Client: How does a nanobody grip a site where acidic side chains lie among hydrophobic groups and backbone atoms that need hydrogen-bond partners?

The target is a DUF2283 domain-containing protein from a Verrucomicrobiota bacterium: MSSVKHMLFVRSSKPPIVEIDSESGGVYVRFSDKAVAKTIERQSDGPIITVDVDRQGEVVGIEGLCFTEFSLSQILRQASVRADRVDLSKARFRTAASAHAAAVA

The starting nanobody is: QVQLVETGGGLVQAGGSLRLSCATSGFLNMPKYMGWYRQAPGKERELVASIGRRRSRNYADSVKGRFTISRDNAKNTISLEMNSLKPDDTAVYYCNIPFTVNHGPNNWGQGTQVTVSS

Backbone model:
Amino acid sequence: MSSVKHMLFVRSSKPPIVEIDSESGGVYVRFSDKAVAKTIERQSDGPIITVDVDRQGEVVGIEGLCFTEFSLSQILRQASVRADRVDLSKARFRTAASAHAAAVA
Amino acid sequence: QVQLVETGGGLVQAGGSLRLSCATSGFLNMPKYMGWYRQAPGKERELVASIGRRRSRNYADSVKGRFTISRDNAKNTISLEMNSLKPDDTAVYYCNIPFTVNHGPNNWGQGTQVTVSS
């Protein structure tokens, strides 16, 4: 069995925005508004979590599915992401239902 | 009006493969999260795979390692590659948003029949 684990880093100290889809339980933790250059897949025991990185390899955000209960530190750990300069207690939470947004069209 | 059109079903022998496709329309943007469900006669509809816009994924235990969900956001399509099919996979397959509570969405397509013979 071959396992390669590369730690990824959040460069900014800005608190993340946590985007929650209330219908599906999907979550996107956004650390940056920079353009995504690459998406990296992480799998430990179950779901596949993805990490968006910019051109410099710094973390833009983390996507996960089927979170009935989660913590930001757990998401960071599962994604192998370090955010040592960020005060996670100041994260802001934003909720929306994907189906509602589509129905307005 | 939202529309979901499932295709790619058929009759296949056990151990075989099928690739299902779901075309979505009527959304301003494709939903951030999509899934494949299946329903066998006399059973409840169950979520078998889900995928996020950034391609995070989750699978039911019964299909892990055999099914692969994917999405093409430019074409507004979601796909399910099914390998190593078993008779127990026989069902009508539907795409929709993943739903964790209550009745789920009320805008289902016709589905596509998958029949796995021994």

Consultant: It has to match both charge and shape. Every structure, gain and loss discussed here is a computational estimate, not a measurement. Numbering runs sequentially along each chain, without an antibody scheme.

Client: How does predicted affinity change with p.Arg57Val?

Consultant: It falls sharply. In CDR2, Arg57 forms a salt bridge with target Glu41 and lies against target Ile48, their backbones hydrogen-bonded. Valine has no charge and little reach, which may explain why no reliable pose emerges.

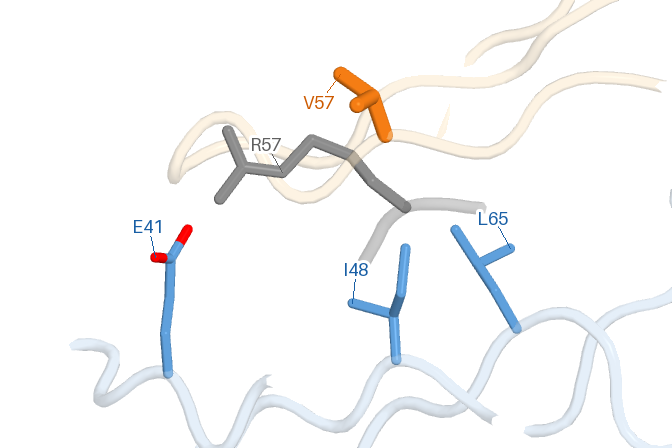
p.Arg57Val, old side chain gray and new orange, with target Glu41, Ile48 and Leu65 in blue. Throughout, dashed lines are the polar contacts of just the one model drawn; only those that persist from model to model count as bonds in the text.

Client: Would p.Arg54Tyr + p.Arg57Gln disrupt binding?

Consultant: Yes, predicted binding is badly disrupted. Arg54, also in CDR2, pairs with target Asp52, so this removes salt bridges to both Asp52 and Glu41. The variant cannot be placed confidently, and the blame cannot be divided.

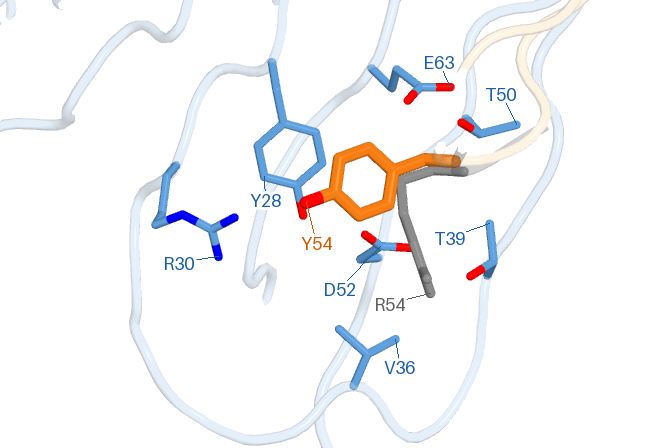
p.Arg54Tyr overlaid on the earlier pose, near target Tyr28, Asp52 and Glu63.

Client: Claim: p.Gly52Tyr beats the working design. Agree or disagree?

Consultant: Disagree; it is predicted to bind far worse. Gly52 in CDR2 just grazes target Glu63 and Leu65. A ring may crowd that space or distort the loop, though no dependable structure confirms it.

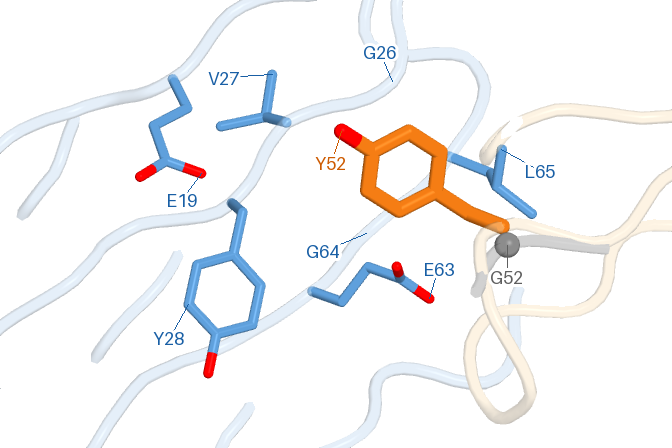
p.Gly52Tyr overlaid on the earlier pose, near target Glu63 and Leu65.

Client: Should p.Gly52Leu + p.Arg54Tyr be avoided?

Consultant: Yes, expected binding drops steeply, leaving the pose uncertain. Leucine adds bulk where there was no side chain, and tyrosine lacks the charge that pairs with target Asp52. Either could be responsible.

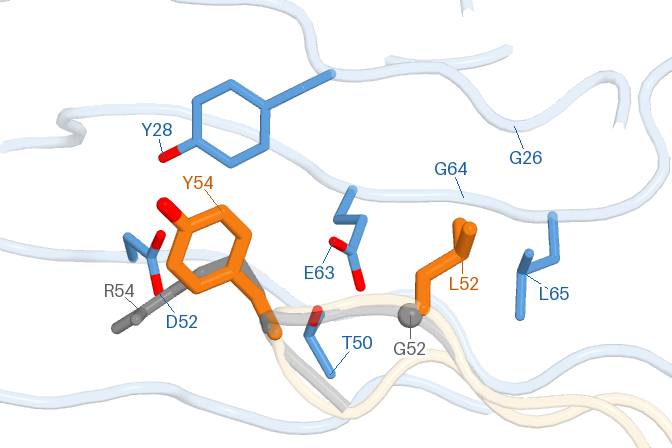
p.Gly52Leu + p.Arg54Tyr on the earlier pose, near target Asp52, Glu63 and Leu65.

Client: Judge p.Pro31Glu: does binding drop?

Consultant: Yes, modelled binding drops heavily, with no convincing pose. Pro31 in CDR1 has no consistent target contact, so contacts don't explain this. Perhaps its rigidity shapes the loop.

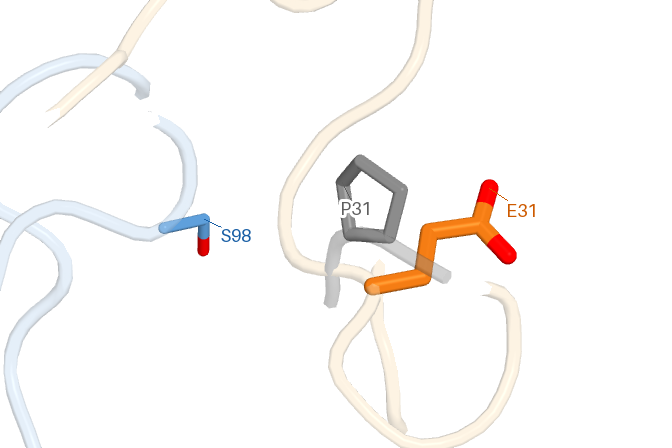
p.Pro31Glu on the earlier pose, with target Ser98.

Client: With p.Arg53Ile + p.Arg54Ser, does the binder hold on any differently?

Consultant: Yes, its predicted hold is far weaker. Both CDR2 arginines make backbone hydrogen bonds to target Glu63. The replacements could do so in principle, but they remove positive charge beside an acidic surface, and no trustworthy complex results.

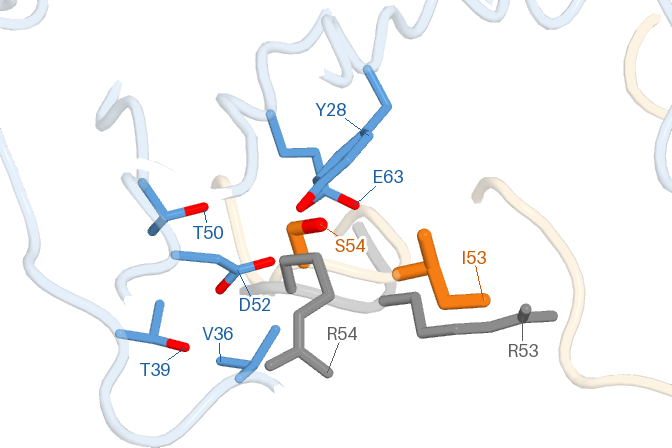
p.Arg53Ile + p.Arg54Ser on the earlier pose, near target Asp52 and Glu63.

Client: Describe the effect of p.Arg54Gly on predicted affinity.

Consultant: It plunges, and the pose is unresolved. Besides its salt bridge, Arg54 rests against target Tyr28, Asp52 and Glu63, hydrogen-bonds to Thr39, and uses its backbone to bond with Thr50 and Glu63. Glycine removes the whole side chain, so this round suggests it is an anchor.

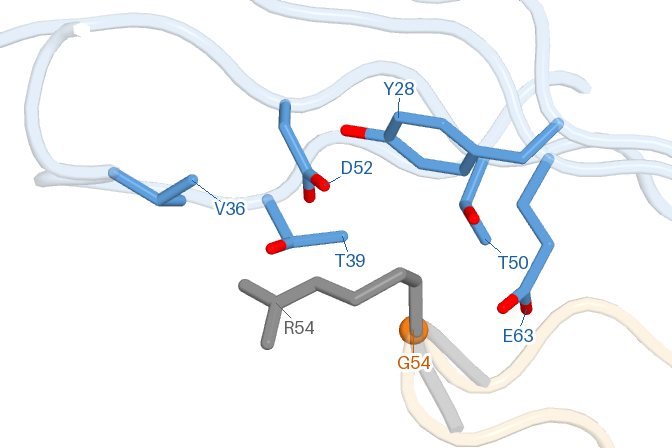
p.Arg54Gly with target Tyr28, Thr39, Asp52 and Glu63.

Client: Would p.Tyr33Asn + p.Phe99Pro disrupt binding?

Consultant: Yes, severely, in the prediction. Tyr33 in CDR1 nestles among target Asp21, Ser24, Gly26, Glu63 and Leu65 and hydrogen-bonds to the backbone of Val27. Asparagine engages only Ser24. In CDR3, Phe99 leans on target Glu23, which proline scarcely reaches. The pose shifts, and binder Arg54 loses its packing against target Asp52.

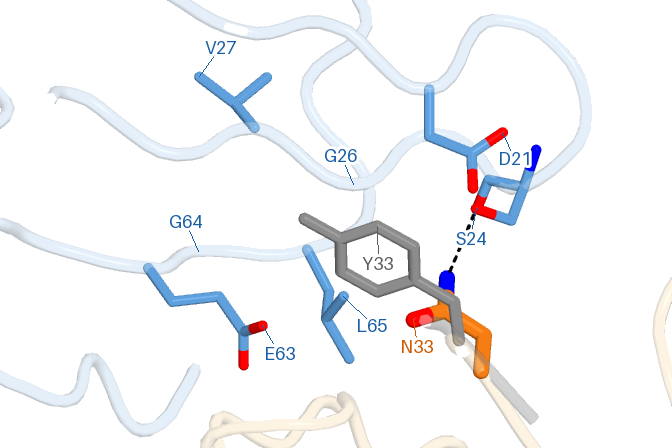
p.Tyr33Asn with target Asp21, Ser24 and Val27.

Client: Claim: p.Ser56Asp makes a better binder. Agree?

Consultant: Disagree; computed binding is much worse, with no reliable placement. Ser56 in CDR2 sits against target Glu63 and Gly64, hydrogen-bonding to Glu63 through both backbone and side chain. Aspartate replaces a hydroxyl donor with a negative charge that probably repels that glutamate.

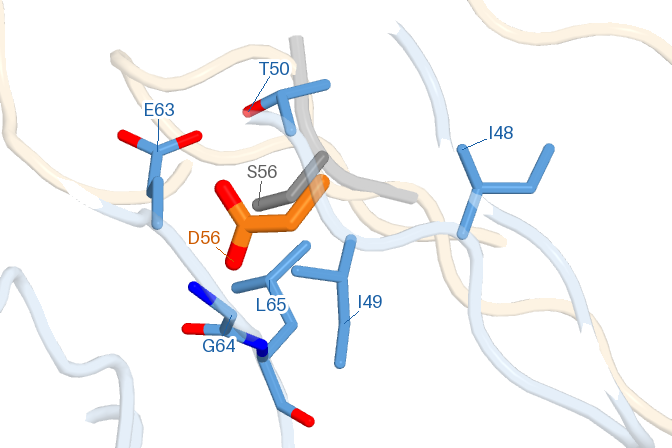
p.Ser56Asp on the earlier pose, near target Glu63 and Gly64.

Client: Should we avoid p.Arg57Trp + p.Phe99Val?

Consultant: Yes, predicted binding falls a long way. Tryptophan cannot reproduce the salt bridge to target Glu41, and valine offers target Glu23 less surface. The new contacts are uncertain, and neither mutation is isolated.

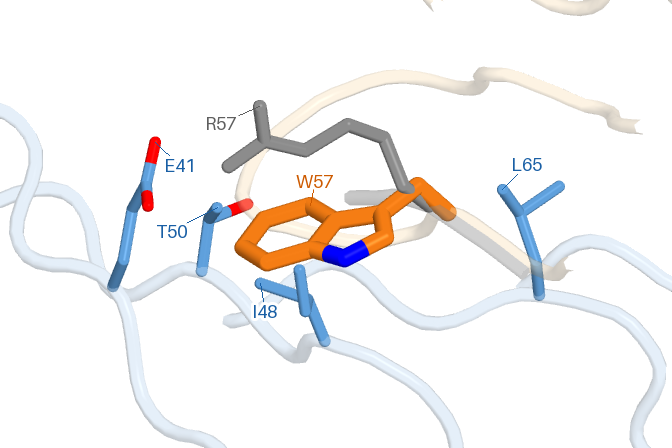
p.Arg57Trp on the earlier pose, near target Glu41 and Ile48.

Client: Judge p.Tyr33Asn alone: does binding drop?

Consultant: Yes, it is predicted to drop, though less drastically than when paired with p.Phe99Pro. Asparagine touches and hydrogen-bonds to target Ser24 but gives up the ring's other contacts. As the pose shifts, binder Arg54 and Phe99 lose their packing against target Asp52 and Glu23, so tyrosine may help orient the whole nanobody.

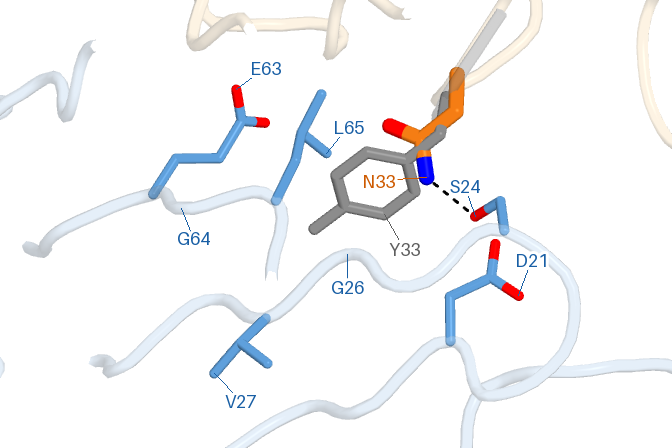
p.Tyr33Asn with target Ser24, Val27 and Leu65.

Client: If we swap in p.Tyr33Arg, does the hold change?

Consultant: Yes, the modelled hold weakens greatly, and no clear pose remains. Target Asp21 and Glu63 are nearby, but positive charge apparently cannot replace tyrosine's flat ring and its bond to target Val27.

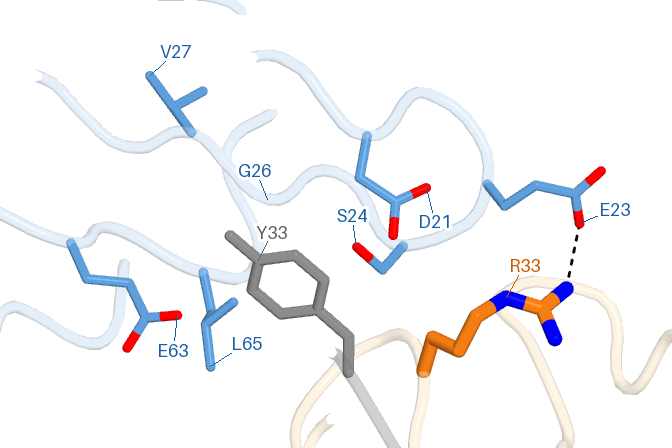
p.Tyr33Arg with target Asp21, Val27 and Glu63.

Client: What happens to predicted affinity with p.Arg55Tyr?

Consultant: It rises, and this becomes the working design. Both residues make the same backbone hydrogen bond from CDR2 to target Glu63, so contacts don't explain the gain. Tyrosine might ease repulsion within an arginine-rich loop.

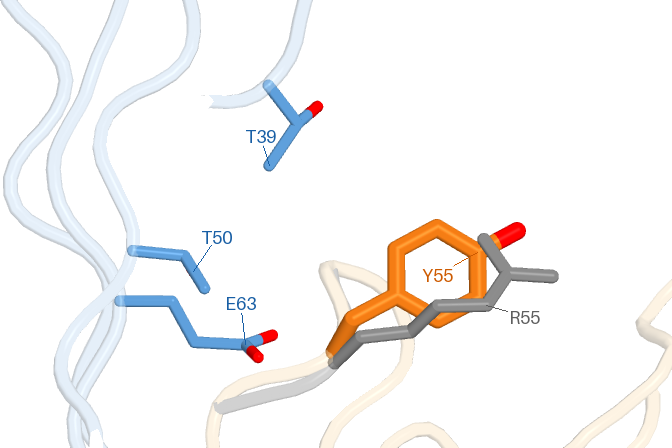
p.Arg55Tyr with target Thr39, Thr50 and Glu63.

Client: Would p.Arg54Phe + p.Pro98Ser disrupt that design's binding?

Consultant: Yes, expected binding suffers badly, and the pose is doubtful. Phenylalanine can neither salt-bridge to target Asp52 nor hydrogen-bond to Thr39. Pro98 rests on target Ser24, and serine may also loosen that part of CDR3.

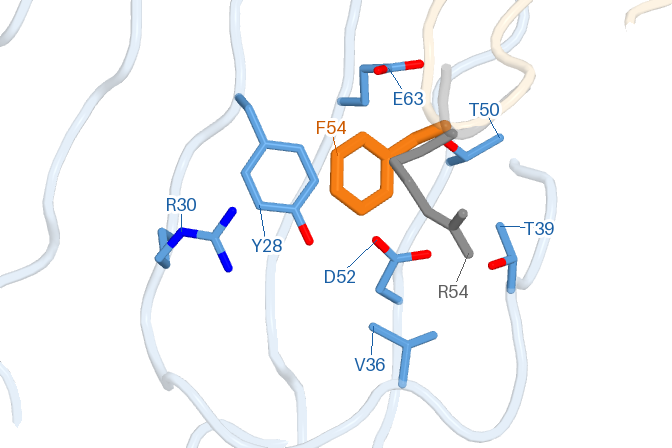
p.Arg54Phe on the earlier pose, near target Tyr28, Thr39 and Asp52.

Client: Claim: p.Pro98Arg + p.Phe99Val improves on the working design. Agree?

Consultant: Disagree; predicted binding is far poorer, without a credible pose. The original pair fits against target Ser24 and Glu23. Changing both plausibly spoils that fit, despite adding positive charge near a glutamate.

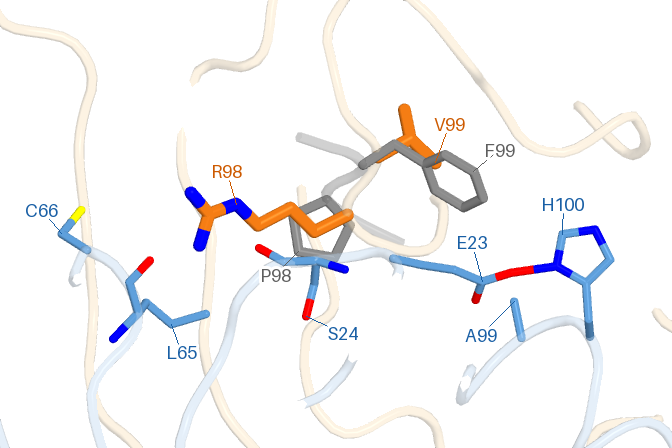
p.Pro98Arg + p.Phe99Val on the earlier pose, near target Glu23 and Ser24.

Client: Should p.Tyr33Gln + p.Ser56Arg be avoided?

Consultant: Yes, computed binding drops sharply. Glutamine lacks tyrosine's broad packing face, while arginine may be too large for serine's place beside target Glu63. With no reliable pose, both explanations are tentative.

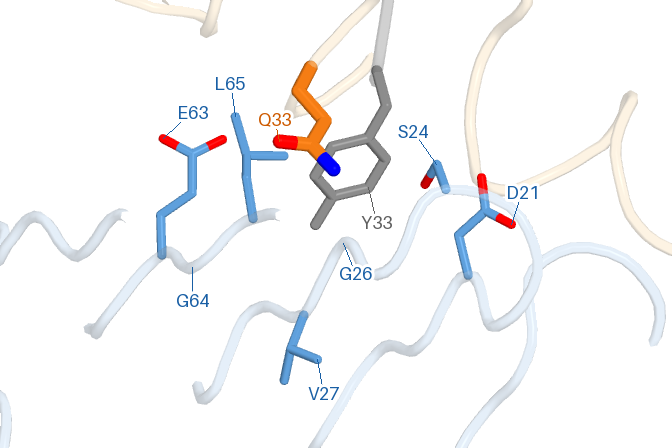
p.Tyr33Gln with target Ser24, Val27 and Glu63.

Client: Judge p.Phe27Gln + p.Asn29Asp: does binding drop?

Consultant: No, predicted binding climbs, and both mutations join the working design. In CDR1, Phe27 only brushes target Ala102 and Val104, and Asn29 brushes Ala102. Their replacements make no lasting target contact, so the gain is unexplained and neither earns credit alone.

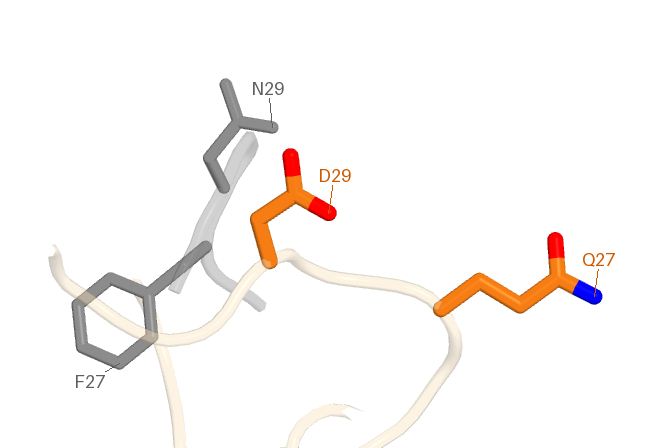
p.Phe27Gln + p.Asn29Asp, the old binder overlaid on the new pose, with no target residue close enough to draw.

Client: With p.Arg54Tyr alone, does the binder hold on differently?

Consultant: Yes, it is predicted to lose much of its hold, and its placement is uncertain. Tyrosine is large and can hydrogen-bond, yet fares poorly, as glycine does. Arginine's reach and charge toward target Asp52 probably matter more than bulk.

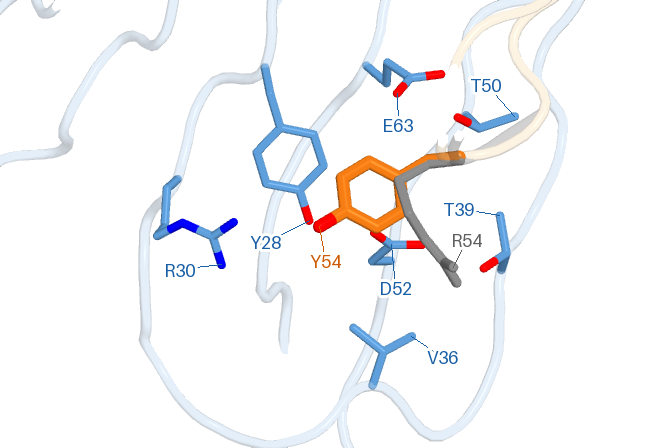
p.Arg54Tyr on the earlier pose, near target Tyr28, Thr39 and Asp52.

Client: Describe the change in predicted affinity from p.Ile51Thr + p.Gly52Thr.

Consultant: It falls steeply, with no dependable pose. Both original CDR2 residues lightly touch target Leu65, and Gly52 also grazes Glu63. Every replacement of Gly52 accompanies a large loss, suggesting a need for its small size or flexibility, though only tyrosine is tried alone.

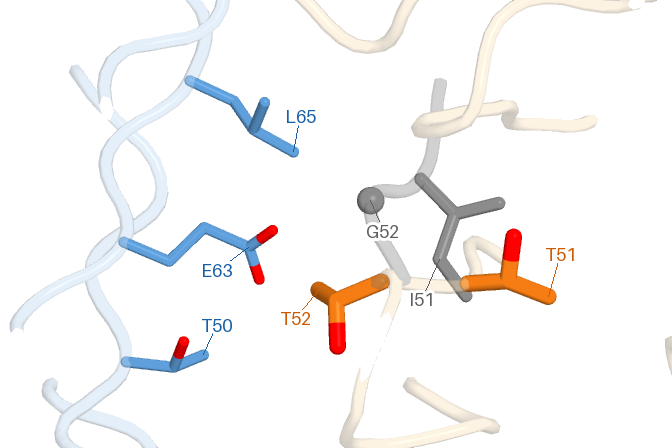
p.Ile51Thr + p.Gly52Thr with target Thr50, Glu63 and Leu65.

Client: Which design comes out best?

Consultant: The one carrying p.Phe27Gln + p.Asn29Asp + p.Arg55Tyr. It is predicted to bind far better than the start, with a confidently modelled interface.

Its sequence is: QVQLVETGGGLVQAGGSLRLSCATSGQLDMPKYMGWYRQAPGKERELVASIGRRYSRNYADSVKGRFTISRDNAKNTISLEMNSLKPDDTAVYYCNIPFTVNHGPNNWGQGTQVTVSS

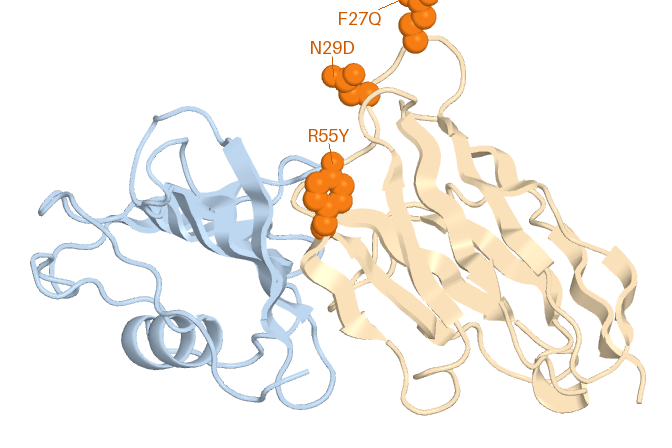
The final complex, target pale blue and binder pale orange, with side chains that differ from the start as orange spheres.

Client: So what does this target want from a binder?

Consultant: The predictions favor long, positive side chains at binder positions 54 and 57, where arginines meet target Asp52 and Glu41. They favor a small hydrogen-bond donor at 56, joining the CDR2 backbone around target Glu63, and glycine at 52. At 33 they favor tyrosine, for its ring and its bond to target Val27.

In the best design, binder Lys32 also pairs with target Glu19, while binder Pro98, Phe99 and Thr100 cover target Glu23 and Ser24. The predictions argue against replacing the anchoring side chains, adding bulk at 52, or putting an acid at 31 or 56. The predicted gains come from positions whose side chains contribute little direct contact, with the central interactions left intact.